# Editing a helical minibinder against a PemK/MazF family toxin

Target, a type II toxin-antitoxin system PemK/MazF family toxin from a candidate division KSB1 bacterium: MKSLRIRRGEIYLAQLFEFPHEDETAVGKERPVLVVQNDEDNDNQHYPFVIVAPFSTKKLDRVYKQDVALKAGEGGLGSDSKILLGILRTILKSDLIRRLGKLNKQRLEEVNIKLFRELGFLER

Starting binder, 91 residues: DDDDEDRMKLFKDFALAKRLKGKAQKRLARKMLKKLKRARKKLKKQQRKVKKQMKKHPSQKLKYQAQYVVLMIRFEHYTVMARVHKRMLKQ

The site combined target strand residues F49, T90 and L92, loop residues F17 and Y47, and the L119–F121 stretch near the C-terminus. The binder met it with helix 1 and helix 3. All structures and binding effects were computed, not measured. Each candidate was built on and compared with the working design, the best one up to that point.

## H85L

Binder H85, in helix 3, had no lasting contact with the target. H85L was predicted to come out behind the working design. The candidate could not be placed reliably on the target, and the contacts did not explain why.

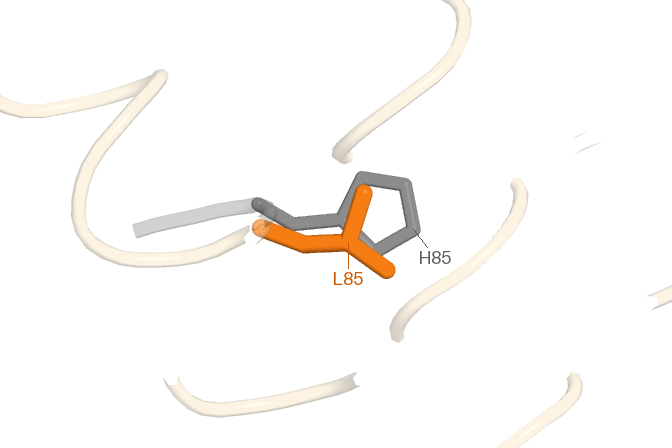
H85L, with no target residue near enough to draw; close-ups show old side chains in gray, new ones in orange and target residues in blue. Each close-up shows one of several predicted models, with close polar atoms joined by dashes; some don't hold up in repeat predictions, and the text doesn't count them.

## Q65H

Binder Q65, in helix 3, hydrogen-bonded to the backbone of target L119 and lay against L119, G120 and F121. The computed result for Q65H was a loss relative to the working design. Its binding geometry was uncertain. A rigid imidazole ring may have been less able than an amide to meet that backbone.

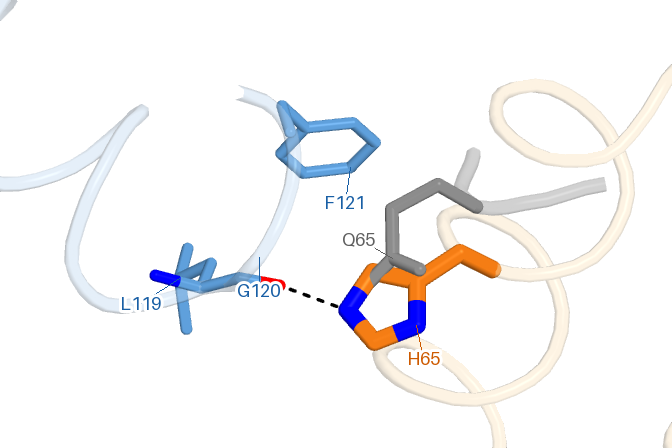
Q65H beside target L119, G120 and F121.

## R83Q

Binder R83, in helix 3, only grazed target E18. R83Q left predicted binding about unchanged, and the edit was not kept. Q83 made no persistent contact, suggesting that the arginine's charge had contributed little.

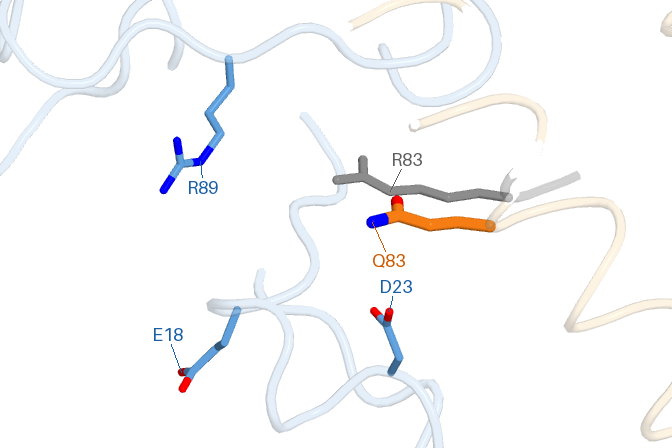
R83Q with target E18, D23 and R89.

## F14L, K61M and R83L

Binder F14, in helix 1, rested on target L92. In helix 3, K61 brushed target G120 and E123, and R83 brushed E18. Predicted affinity with F14L, K61M and R83L was far lower than the working design's. No dependable arrangement emerged. Leucine may have covered L92 less fully than the aromatic ring, though the edits were not separated.

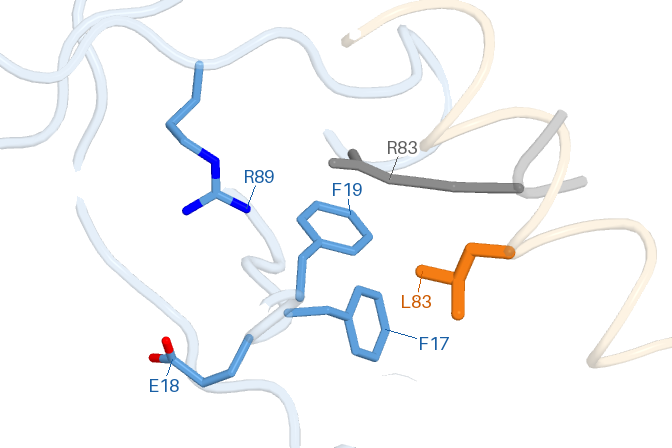
R83L with target F17, E18, F19 and R89.

## L62F, A66Q, V80A and R83T

In helix 3, binder L62 leaned on target F121 and A66 grazed it. V80 sat against target F49, T90 and L92, while R83 skimmed E18. Together, L62F, A66Q, V80A and R83T were expected to compromise binding severely. The model found no trustworthy fit. Larger residues may have crowded F121 while alanine left a hollow over the strands.

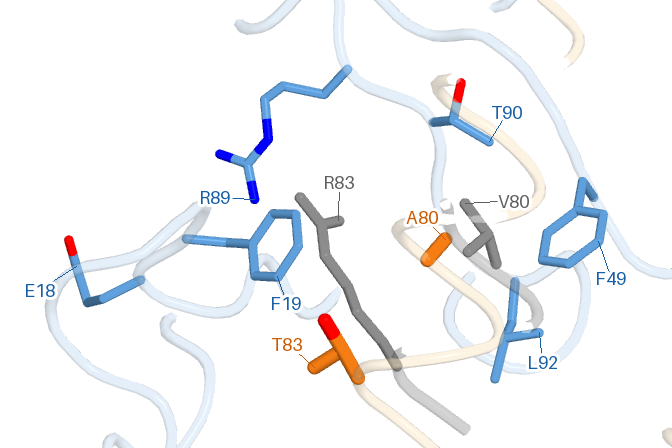
V80A and R83T with target E18, F49, T90 and L92.

## M72I, V80I and R83Y

In helix 3, binder M72 and R83 lightly touched target L119 and E18, respectively, and V80 met F49, T90 and L92. Modelled binding after M72I, V80I and R83Y was much weaker. The complex was poorly defined. Isoleucine adds only one carbon to valine, so the space at 80 may have been tight, but either accompanying edit could have been responsible.

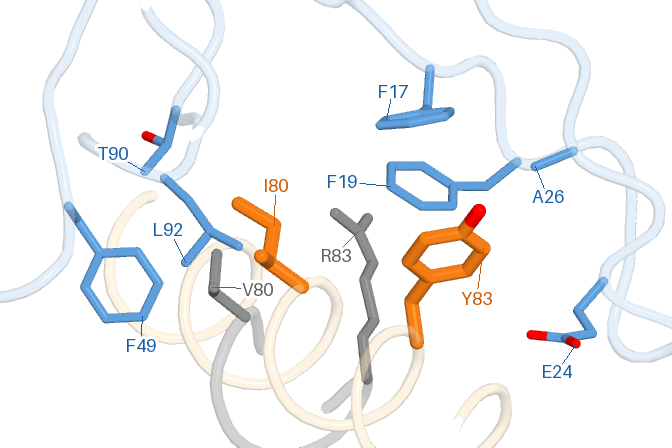
V80I and R83Y with target F17, F49, T90 and L92.

## F11M, F14L and L62S

Binder F11 and F14, in helix 1, covered target F49 and L92, respectively, and L62 in helix 3 met F121. The F11M, F14L and L62S candidate was predicted to fall behind the working design. Its position on the target was unresolved. Removing both rings and putting a small polar serine beside F121 plausibly thinned the hydrophobic contact at both ends of the site.

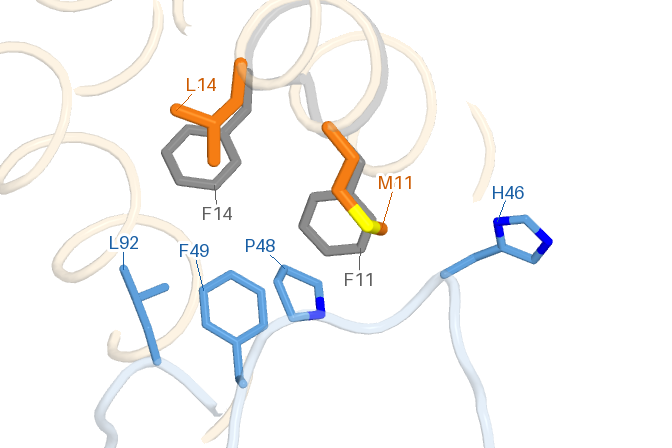
F11M and F14L laid onto the earlier design's pose, with target H46, P48, F49 and L92.

## F14V, K61N, E76N and V80L

Binder F14 lay on target L92, and V80 on F49, T90 and L92. K61 had glancing contact with target G120 and E123, as did helix 3 residue E76 with T90. For F14V, K61N, E76N and V80L, the computed result was a large loss. No reliable complex was obtained. Reshaping both side chains that shared L92 may have spoiled their joint fit.

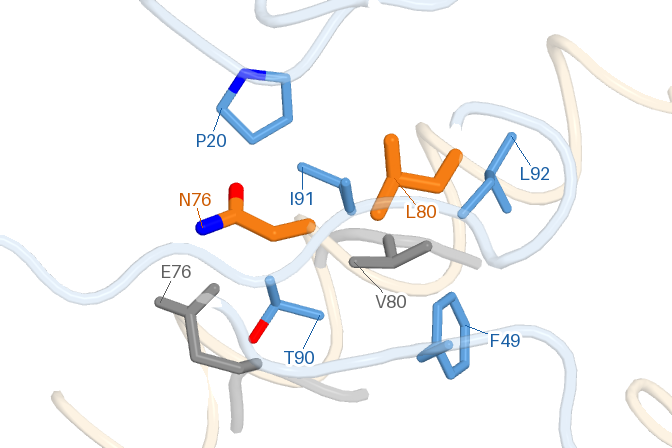
V80L and E76N with target P20, F49, T90, I91 and L92.

## E76N, H77Q and V80E

Binder H77, in helix 3, hydrogen-bonded to target Y47 and rested against Y47 and F49. Its neighbor E76 skimmed target T90, and V80 covered F49, T90 and L92. E76N, H77Q and V80E together hurt predicted binding. The candidate had no well-defined placement. Burying a carboxylate against a largely nonpolar patch is costly, making V80E a plausible but unproven cause.

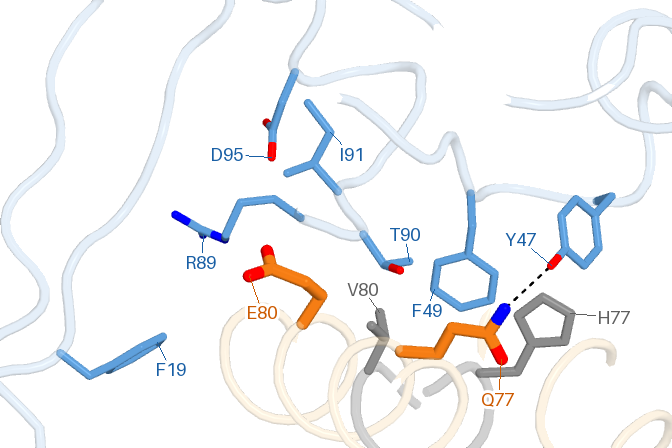
V80E and H77Q with target Y47, F49, T90 and I91.

## Q65N, E76S and R83A

Binder Q65 hydrogen-bonded to the target's L119 backbone and touched L119 through F121, while E76 and R83 had only marginal contact with T90 and E18. With Q65N, E76S and R83A, predicted affinity was far higher, and this became the working design.

N65 hydrogen-bonded to the backbones of target L119 and G120, still lying against G120 and F121. S76 formed a hydrogen bond to target T90, and A83 had no regular partner. Short polar groups may have reached their partners with less loss of flexibility, although no single edit could be credited.

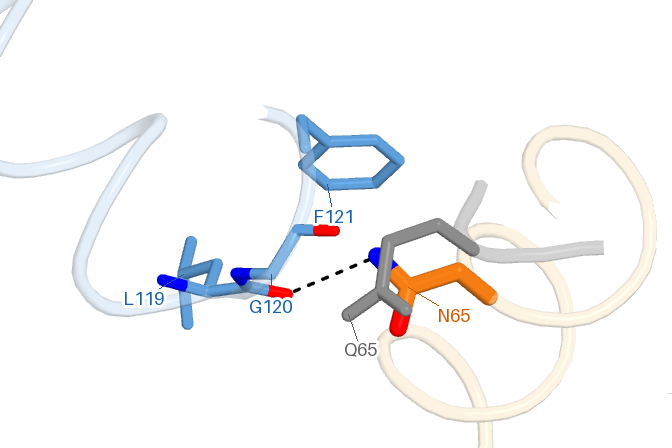
Q65N beside target L119, G120 and F121.

## H77N

Binder H77 hydrogen-bonded to target Y47 and lay against Y47 and F49. H77N alone was expected to improve binding greatly, and it was carried forward.

N77 kept the Y47 hydrogen bond and the F49 contact. Binder F11 now also reached target Y47, and F14 reached P48, while the bond from binder S76 to target T90 disappeared. The compact amide probably preserved the polar link while letting helix 1 settle against the target loop.

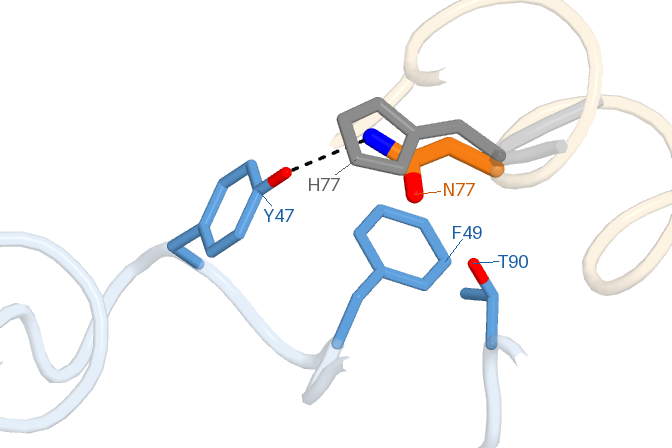
H77N with target Y47, F49 and T90.

## N65W, V69M, R87Y and Q91H

Binder N65 hydrogen-bonded to the target's L119 and G120 backbones and, like V69 in the same helix, touched F121. R87 in helix 3 and the terminal Q91 had no stable contacts in this design. Modelled binding after N65W, V69M, R87Y and Q91H was much weaker. No convincing fit was found. Tryptophan removed the amide and, with methionine, may have overfilled the space around F121.

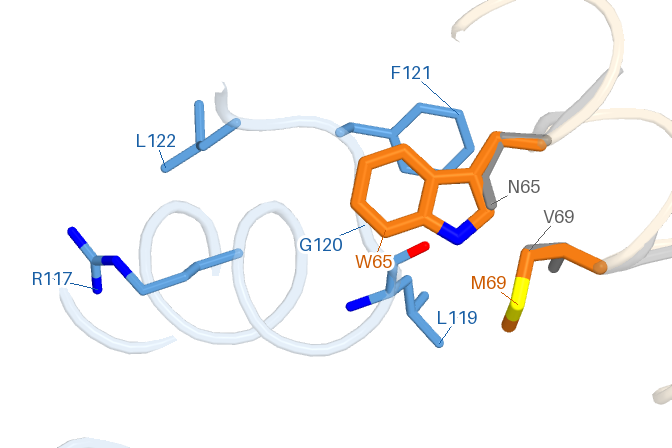
N65W and V69M laid onto the earlier design's pose, with target L119, G120 and F121.

## F11A, R87L and K90L

Binder F11 rested on target Y47 and F49, and R87 had no consistent partner. Binder K90, late in helix 3, hydrogen-bonded to the backbone of target E22 and touched D23. F11A, R87L and K90L were predicted to leave the candidate far behind the working design. Its placement was uncertain. Alanine offered little surface to the target's rings and leucine could not replace lysine's hydrogen bond, so either loss may have mattered.

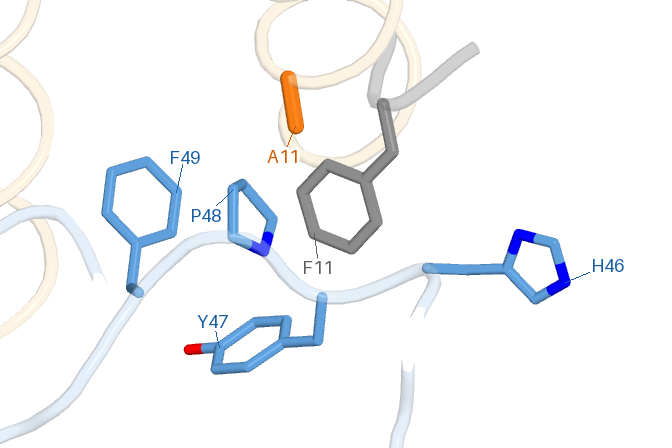
F11A with target H46, Y47, P48 and F49.

## F11I, K18R, K61R and N65Q

In helix 1, binder F11 met target Y47 and F49, and K18 brushed L92 and S94. In helix 3, K61 grazed target G120, while N65 bonded to the L119 and G120 backbones and touched F121. The computed result for F11I, K18R, K61R and N65Q was a gain, and the candidate became the working design.

I11 nestled against target P48 and F49. R18 hydrogen-bonded to target S94, and R61 to the G120 backbone. The restored Q65 bonded to the L119 backbone and lay along G120 and F121, while binder V80 lost touch with F49. Arginine's reach and broad hydrogen-bonding group may have turned glancing contacts into useful ones, though the edits were not isolated.

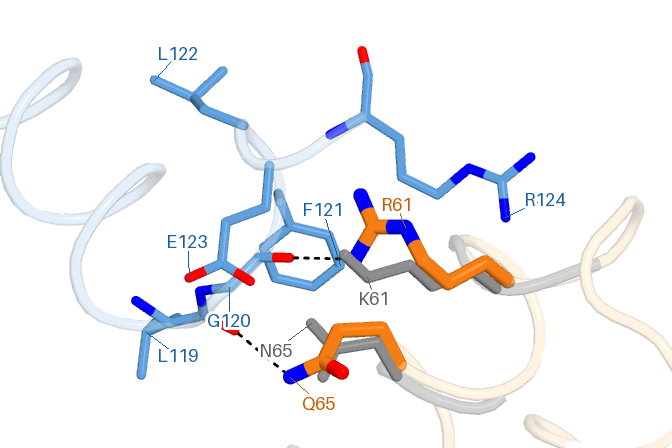
N65Q and K61R with target L119, G120, F121 and E123.

## L62M

Binder L62 lay against target F121. L62M made little difference to predicted binding and was not kept. M62 touched target F116 as well as F121, and binder R61 gained contact with E123. Methionine's flexibility may have offset the benefit of the added contact.

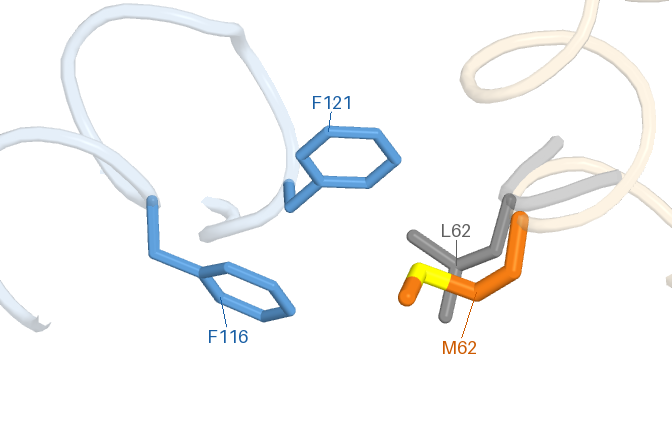
L62M with target F116 and F121.

## F14M, R61K, N77G and M81F

Binder F14 covered target P48 and L92, and R61 bonded to the G120 backbone. N77 bonded to target Y47 and, like M81 in helix 3, touched F49. Predicted affinity with F14M, R61K, N77G and M81F was far lower. The bound arrangement could not be established. Glycine removed the Y47-binding side chain and tends to weaken helices, while phenylalanine may have crowded F49; their separate effects were unknown.

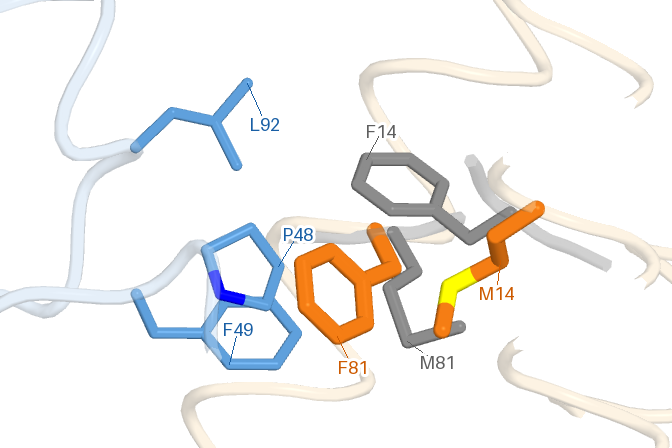
M81F and F14M laid onto the earlier design's pose, with target P48, F49 and L92.

## P58Y, R61L, V69Y and V80S

Binder P58, in a loop, had no lasting target contact. R61 bonded to the target's G120 backbone, V69 met F121, and V80 met T90 and L92. P58Y, R61L, V69Y and V80S were expected to impair binding heavily. No credible placement resulted. Possible causes included the missing hydrogen-bond donor at 61, extra bulk beside F121 and less nonpolar cover for L92.

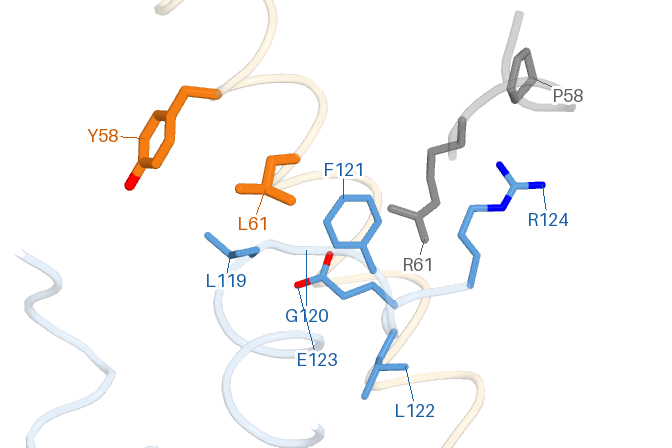
R61L and P58Y laid onto the earlier design's pose, with target G120, F121 and E123.

## The resulting design and what the target wants

The best design overall: DDDDEDRMKLIKDFALARRLKGKAQKRLARKMLKKLKRARKKLKKQQRKVKKQMKKHPSQRLKYQAQYVVLMIRFSNYTVMAAVHKRMLKQ

It carried F11I, K18R, K61R, E76S, H77N and R83A, with position 65 back at glutamine. It was predicted to bind far better than the starting binder, with a confidently modelled interface.

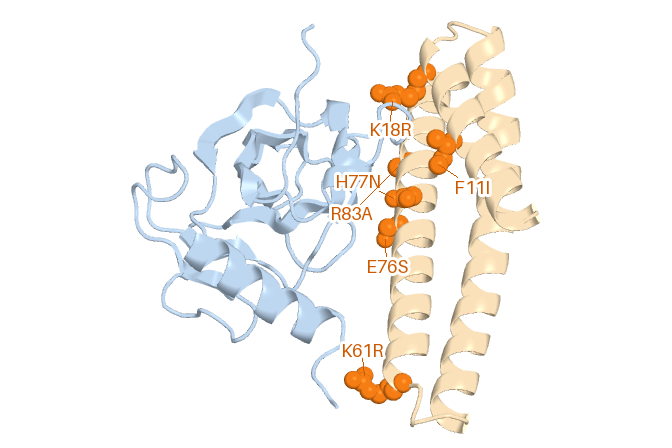
The whole final complex, with the target pale blue, the binder pale orange and side chains that differ from the start as orange spheres.

The predictions favored nonpolar cover for two target patches. Around target P48, F49, I51, T90 and L92, this came from binder I11, F14, I73, V80 and M81. Around target F121, it came from the modestly sized L62, A66 and V69, with methionine tolerated at 62. Binder R87 added contact with target F17.

Beside these patches, the predictions favored well-fitted hydrogen-bonding groups. Asparagine at binder 77, facing target Y47, was the clearest single gain. An amide at 65, either glutamine or asparagine, suited the target's L119 backbone. Arginines at 18 and 61, reaching target S94 and the G120 backbone, arrived within a favorable combination, as did the small residues at 76 and 83.

The predictions disfavored histidine at binder 65 and, for unclear reasons, leucine at 85. Every candidate that replaced F14 or V80, cut position 11 to alanine, or enlarged 66 or 69 also fared worse. Those edits always came with others, so they are grounds for caution rather than established individual penalties.